The target is a CAP domain-containing protein from Bradyrhizobium sp.: MGNLRITRATVAIAGLLALGGCAADVATTTEQPTMYLSMANGGARLDPQAAASMISLYRQNNGLGAVAVDPELMKLAEQQSQAMASRNKLDHDVKGPLAKRLNASGYPATVAVENVSAGYHTMAEAFSGWRDSPPHKANMLKNGVTNLGIAATYAPNTKYKVFWTLILASSEKR

The starting design is a 66-residue minibinder: QPPGKMDPAELERILASMEDSSEEEYERKLEALREYFERAAAAGDEEAALRALSPMPRPGSLPEQI

Backbone model:
């Protein structure tokens, strides 16, 4: 409470980064890991709201709209990361092309993109790696997407340790 | 730095210190970077928060993407 003056500025960062600032209602929860939590750990849980907030901020700084966590895209991202981890194979098509996976799940989006990676331990590392790669950056800045799914799967018996999937898609469906 | 604004030089020192780190050194430097990120977000400094999401990959990890 003290003399922290910044009651409004901290809200502007969209406390969705799960950082301290305000009390229990907004600051942090013990179940929402930070962007720097290692996912090379069987007990770690990815915080999809933190990922959506980060990517939304990045998009808005580039003149684009925010993205929201979508339950169907979350399931697809998890299935993709789990399939890559179980097969120790970094491959967009390990469970078929994205468009077919979306259609089969009942999400025939008009626009959809996917980033997959292996070997990053934290969401901050994955974001940095995608931002520094032109095709993956283009996917995060895809015009017309409004929904997000993201997953990280721990694969301790692989050299990579963690497989990542980010799916961004439009709300508009075919 | 005005209130609610992070010091960019602090971030650059953290990032520079992470090069050629051993695994143990990397863990300490990653903690410093995380703390900087959390302070930037709490201060409402959106640009600093985004710039702090720039850790080098963990030593020996050899990440790949497609």
């Amino acid at each position: 409470m003290g003399n922290l003056r910044i009651t409004r500025a901290t809200v502007a960062i969209a406390g969705l980064l799960a950082l301290g600032g305000c009390a229990a209602d907004v600051a942090t929860t013990t179940e929402q890991p930070t962007m720097y939590l290692s996912m090379a750990n069987g007990g770690a849980r990815l915080d999809p709201q933190a990922a959506a907030s980060m990517i939304s901020l990045y998009r808005q700084n580039n003149g684009l709209g925010a993205v929201a966590v979508d339950p169907e895209l979350m399931k697809l991202a998890e299935q993709q990361s789990q399939a890559m981890a179980s097969r120790n194979k970094l491959d967009h098509d390990v469970k078929g092309p994205l468009a077919k996976r979306l259609n089969a799940s009942g999400y025939p989006a008009t626009v959809a993109v996917e980033n997959v990676s292996a070997g990053y331990h934290t969401m901050a590392e994955a974001f940095s790696g995608w931002r520094d790669s032109p095709p993956h950056k283009a996917n995060m800045l895809k015009n017309g997407v409004t929904n997000l799914g993201i997953a990280a799967t721990y694969a301790p018996n692989t050299k990579y340790k963690v497989f990542w999937t980010l799916i961004l898609a439009s709300s508009e469906k075919r | 730095q005005p209130p609610g604004k992070m010091d960019p030089a602090e971030l650059e020192r953290i990032l520079a210190s992470m090069e050629d780190s051993s695994e143990e050194e990397y863990e300490r430097k990653l903690e410093a970077l995380r703390e900087y990120f959390e302070r930037a977000a709490a201060a409402g400094d959106e640009e600093a928060a985004l710039r702090a999401l720039s850790p080098m990959p963990r030593p020996g990890s050899l990440p790949e993407q497609i």

In the starting complex, the binder's second helix lies against target Y36 and reaches E125. Its third helix and the residues just beyond meet a helical patch that includes target M54, L57, Y58, F127 and R131. Its C-terminal loop runs along the target's V116–A118 strand and ends near L90, H92 and H136.

All structures and binding effects here are computed, not measured. Each mutant is made from, and compared with, the best design so far, called the parent sequence.

## Mutant 1

As a result of Y26->N, predicted affinity decreases sharply. In the parent sequence, Y26 on the second helix hydrogen-bonds to target E125. The mutant cannot be placed on the target with confidence, so its contacts are unknown. Asparagine may be too short to span the gap.

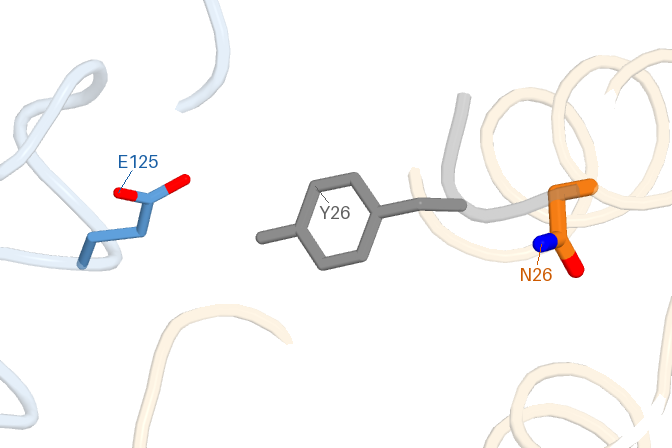
Y26->N laid onto the parent's pose near target E125, with the old side chain gray, the new one orange and the target blue. Here and below, any dashes link polar atoms that lie close in one sampled model; the text goes by what most predictions agree on, which may be fewer bonds.

## Mutant 2

The predicted effect of R34->P on target engagement is negligible, and the parent sequence stays. R34 rests against target Y36, and proline keeps that contact while adding target P33. Proline often strains a helix, but this spot on the second helix appears to accept it.

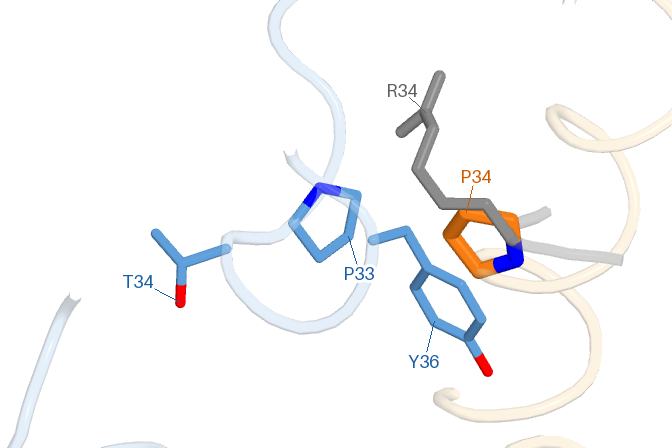
R34->P beside target P33, T34 and Y36.

## Mutant 3

If R34->P and E64->A are made, the binder is expected to bind about equally well, and neither is carried forward. The pose shifts, bringing P34 against target Q32, P33 and Y36, and binder F37 and E38 against target P33. In the loop, A64 loses the hydrogen bond to target Y160 but still touches that residue and pairs with the backbone of target A118. The glutamate side chain seems dispensable.

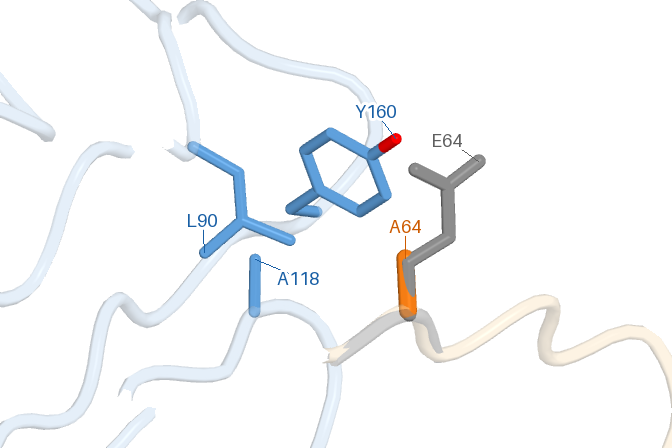
E64->A with target L90, A118 and Y160.

## Mutant 4

Following Y26->S and L62->Q, the binder is predicted to bind far more weakly, and no reliable pose emerges. Loop residue L62 only grazes target Y160 in the parent sequence, whereas Y26 bonds to target E125. Mutant 1 makes the missing tyrosine the likelier cause, though this pair does not separate the two.

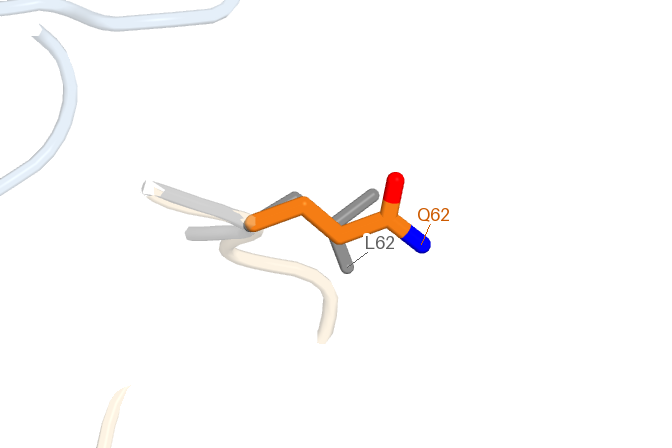
L62->Q, with no target residue close enough to draw.

## Mutant 5

The mutant carrying G44->I and P63->Y may well bind far less tightly than the parent sequence, according to the prediction. Beforehand, G44 brushes target I13 and P63 sits against target G119 and Y120. Afterwards, the pose is too uncertain to read. Glycine permits unusual turns and proline restrains the backbone, so either replacement could disturb its loop.

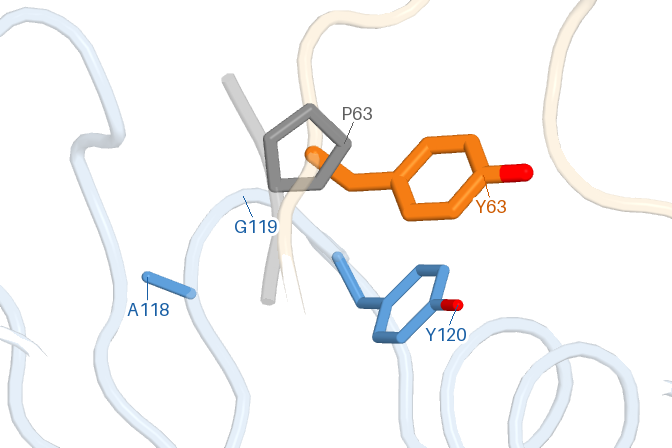
P63->Y near target A118, G119 and Y120.

## Mutant 6

As a result of F37->Y and A41->I, predicted affinity increases, and this mutant becomes the parent sequence. On the second helix, Y37 keeps the contact with target Y36 and adds M35. A41 touches target L19, but I41 has no lasting partner. Binder R34 and E38 gain contacts with target Q32 and P33, respectively. The helix may sit more snugly, though neither mutation can be credited alone.

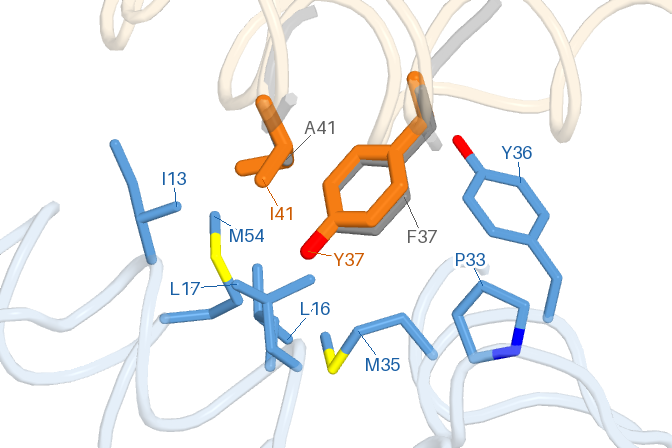
F37->Y and A41->I with nearby target residues, including P33, M35, Y36 and M54.

## Mutant 7

The predicted effect of G44->V and P55->F is reduced target engagement. Loop position 44 stays clear of the target, and F55 meets target A124 and E125 just as proline does. Elsewhere, binder L30 loses target Y36 and binder R34 loses target Q32. A change in the shape of either loop might be passed on to the second helix.

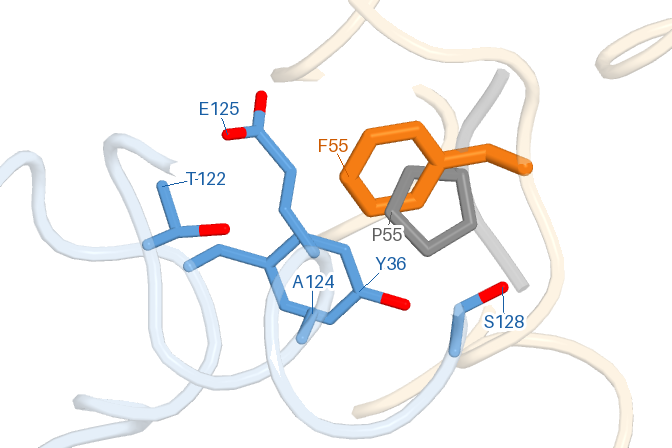
P55->F among target Y36, T122, A124, E125 and S128.

## Mutant 8

If P63->L and Q65->H are made in the C-terminal loop, the binder is expected to bind much worse. L63 still lies against target G119 and Y120, and binder L62 gains target K159 and Y160. H65 keeps the hydrogen bond to target Y120 but trades the one to the G129 backbone for one to H136. These contacts hardly explain so large a drop. Losing proline's rigidity is a possible cause that also fits mutant 5.

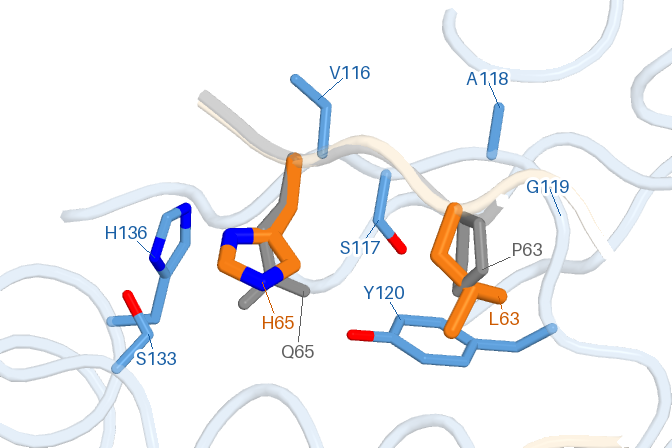
P63->L and Q65->H with target V116 through Y120, S133 and H136.

## Mutant 9

Following M56->K and I66->V, modelled binding is far stronger, and both mutations enter the parent sequence. M56 has no stable contact, while K56 just reaches target E125, where a positive charge may be welcome. Binder R58 exchanges its salt bridge with E125 for a backbone hydrogen bond.

At the C terminus, the smaller V66 keeps target L90 and the backbone hydrogen bonds to H92, V116 and H136, but gives up packing against D91, H92 and V116. Binder R34 and E38 also let go of target Q32 and P33. The contacts do not readily account for the size of the gain, and either mutation could be responsible.

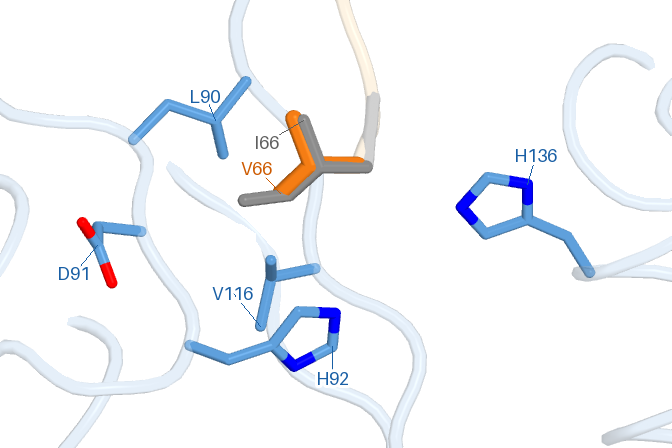
I66->V with target L90, D91, H92, V116 and H136.

## Mutant 10

Taken alone, E46->T may well tighten binding, as predicted here, and it joins the parent sequence. On the third helix, T46 keeps glutamate's contact with target L57 and adds N61, to which binder E47 now hydrogen-bonds. A compact, uncharged side chain plausibly fits better beside leucine. Further along, binder E64 gains target L90, while binder L53, S54 and P63 lose contacts with target A124, R131 and G119, respectively.

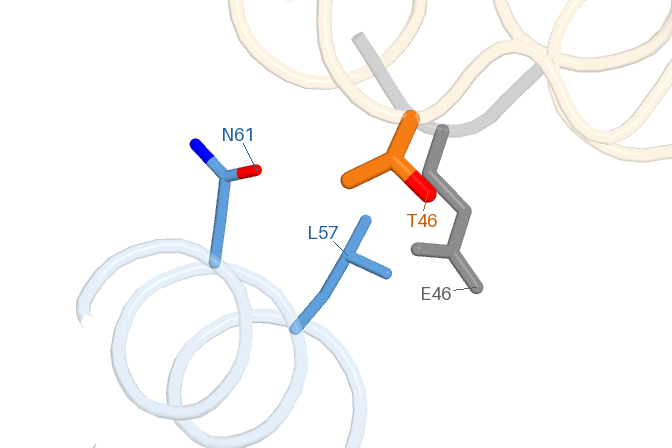
E46->T beside target L57 and N61.

## Mutant 11

As a result of L50->V and A52->L, computed affinity falls steeply. V50 retains target L57 and Y58 but touches F127 in place of N61. Both positions keep their backbone hydrogen bonds, to target R131 and Y36. Around target N61, binder E47 loses its bond and T46 switches from packing to hydrogen bonding. Valine's poorer fit to a helix or the added bulk at 52 could unsettle the third helix.

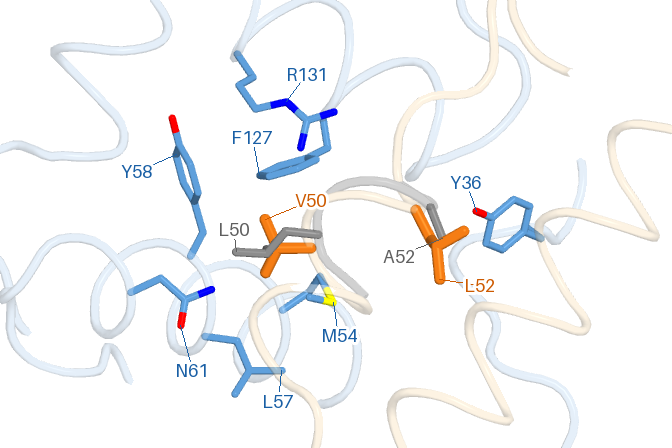
L50->V and A52->L with target Y36, M54, L57, Y58, N61, F127 and R131.

## Mutant 12

The predicted effect of E38->L and P55->Y is weaker engagement than in the parent sequence. L38 touches target P33 as glutamate does. Y55 keeps target A124 and E125, adds Y36 and hydrogen-bonds to T122. Target R131, however, loses its bond to the backbone of binder L53 while gaining one to S54. Together with mutant 7, this hints that proline's hold on the loop is worth more than an aromatic ring, though both mutants carry a second change.

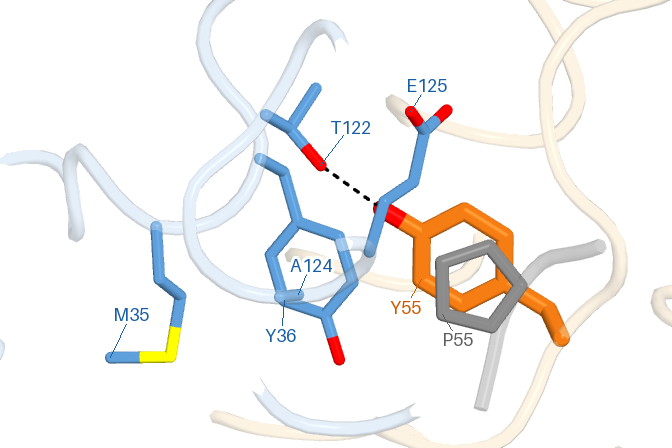
P55->Y among target M35, Y36, T122, A124 and E125.

## Mutant 13

If E38->R is made, the binder should bind about as well in the prediction, so the parent sequence stands. E38 leans on target P33, whereas arginine only skims E31 and P33. A few loop contacts also rearrange. Tolerance of a charge reversal suggests that this helix position lies at the rim of the interface.

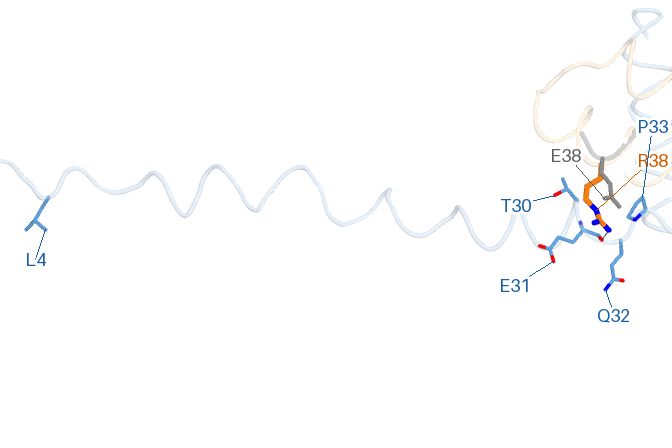
E38->R near target L4 and T30 through P33.

## Mutant 14

Following K56->G and E64->D, predicted binding is weaker. G56 remains marginally in touch with target E125. D64 keeps target L90 and the backbone pairing with A118, and rests on Y160 without hydrogen-bonding to it. Binder L53 loses its backbone bond to target R131. Since mutant 3 tolerates losing the Y160 bond, lost charge or added flexibility at 56 is a plausible cause, although aspartate may contribute.

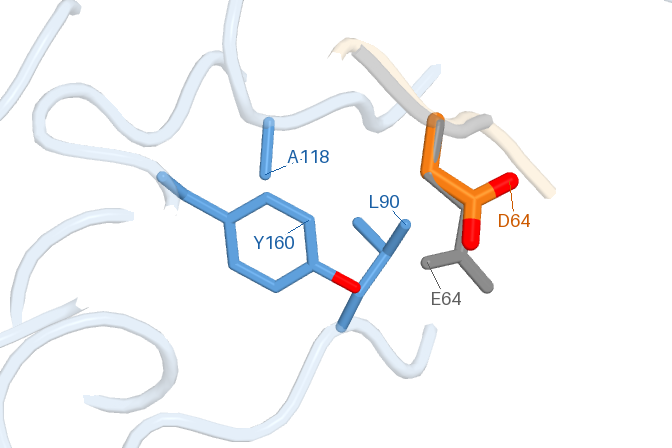
E64->D with target L90, A118 and Y160.

## Mutant 15

Taken alone, Y26->K is predicted to leave the binder far less tightly bound. Lysine could in principle pair with target E125, yet it settles on no target residue, and tyrosine's hydrogen bond disappears. Binder R58 also loses its backbone bond to E125, and binder E47 and E64 lose target N61 and L90. The site seems to need a donor held in place by a rigid ring.

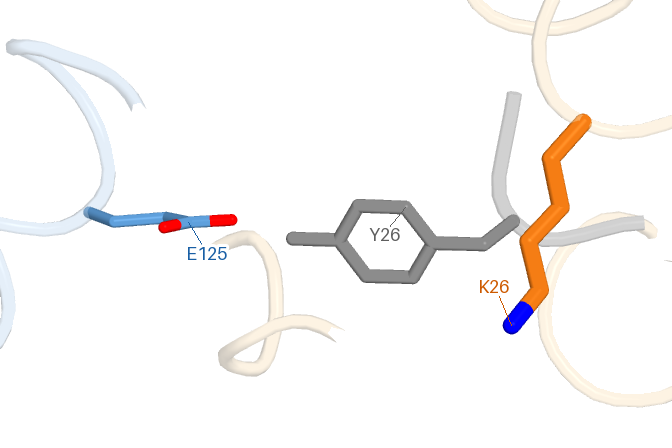
Y26->K near target E125.

## Mutant 16

With L11->V and E64->R, predicted affinity holds, and the parent sequence is unchanged. Position 11, on the first helix, has no persistent target contact in either form. R64 loses target L90 and the hydrogen bond to Y160, but lies against Y160 and preserves the backbone pairing with A118. That pairing does not depend on side-chain charge, which may explain the tolerance.

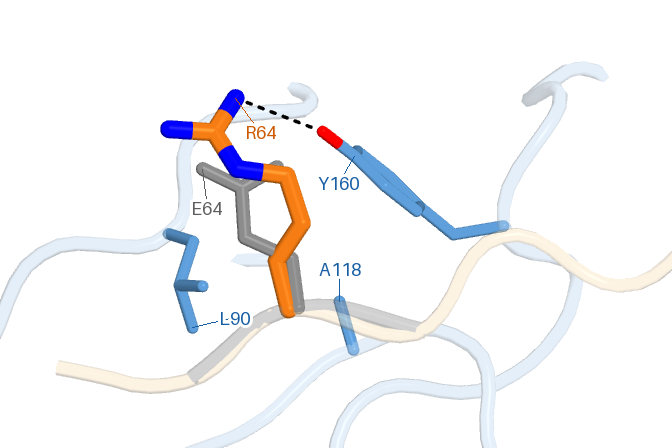
E64->R with target L90, A118 and Y160.

## Mutant 17

The computed effect of Y26->N and L33->I is a large loss of target engagement. On the second helix, I33 keeps leucine's contact with target Y36, but N26 no longer reaches target E125. Binder P55 and R58 lose contacts with E125 too. Mutant 1 suggests that the change at 26 is enough to explain this, leaving the effect of isoleucine unknown.

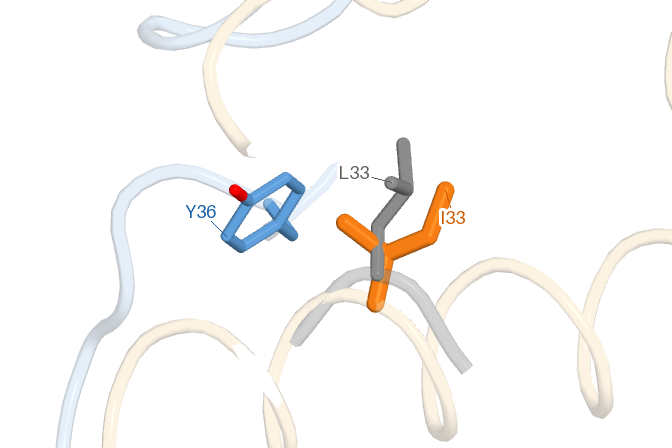
L33->I beside target Y36.

## Mutant 18

If Y37->F and Q65->M are made, binding is expected to stay about level, and neither is adopted. F37 covers target M35 and Y36 without the hydroxyl. M65 gives up the hydrogen bonds to target Y120 and G129 and instead nestles among S117, Y120, G129, W130 and H136. Nonpolar packing may make up for the lost bonds, although the two mutations could also offset each other.

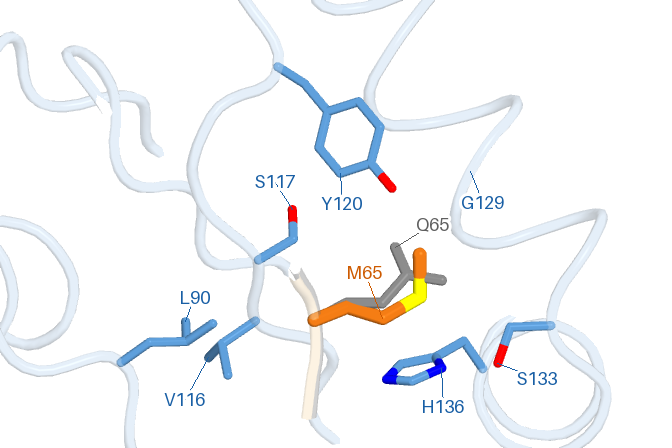
Q65->M with target residues including S117, Y120, G129 and H136.

## Mutant 19

Following R51->D, the binder is predicted to bind about as strongly as before, and the parent sequence is kept. Neither side chain engages the target from this spot on the third helix, which probably explains why charge matters little. Binder P63 and V66 regain contacts with target G119 and V116 without evident benefit.

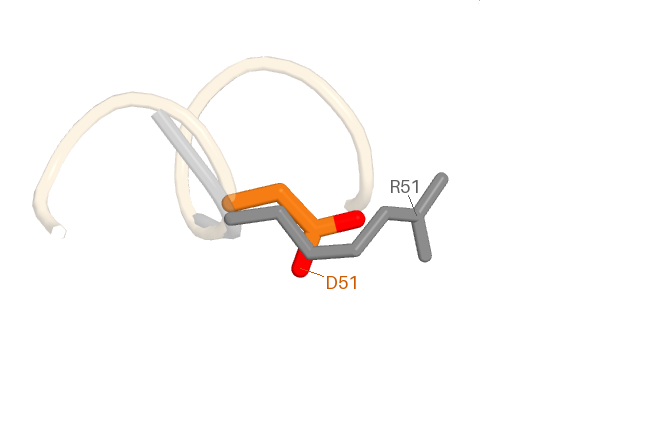
R51->D, with no target residue close enough to draw.

## The resulting design

The best design is mutant 10, which carries F37->Y, A41->I, E46->T, M56->K and I66->V and is predicted to bind far better than the start, with a confidently modelled interface.

Its sequence is: QPPGKMDPAELERILASMEDSSEEEYERKLEALREYYERAIAAGDTEAALRALSPKPRPGSLPEQV

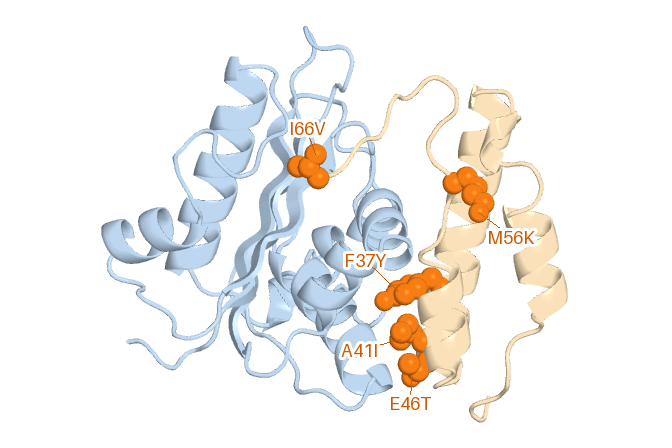
The whole final complex, with the target pale blue, the binder pale orange and side chains that differ from the start as orange spheres.

On the binder's second helix, the predictions favor tyrosine at 26, hydrogen-bonded to target E125, and a hydrophobic face around target Y36 formed by L30, L33 and an aromatic residue at 37. On the third helix, they favor threonine over glutamate at 46, beside target L57 and N61. Leucines at binder 50 and 53 cover the neighboring hydrophobic patch while their backbones bond to target R131.

In the binder's loop, the favored combination has prolines at 55 and 63, lysine at 56 near target E125, and valine at 66 against target L90, though the evidence for each comes from paired mutations. Position 64 seems to act mainly through backbone pairing with target A118, and 65 appears to accept glutamine or methionine. Binder positions 34, 38 and 51 tolerate the substitutions tried.

The predictions argue most clearly against short polar residues or lysine in place of binder Y26. With less certainty about the individual cause, they also disfavor bulky replacements for the prolines at 55 and 63, branched residues at G44, and L50->V combined with A52->L.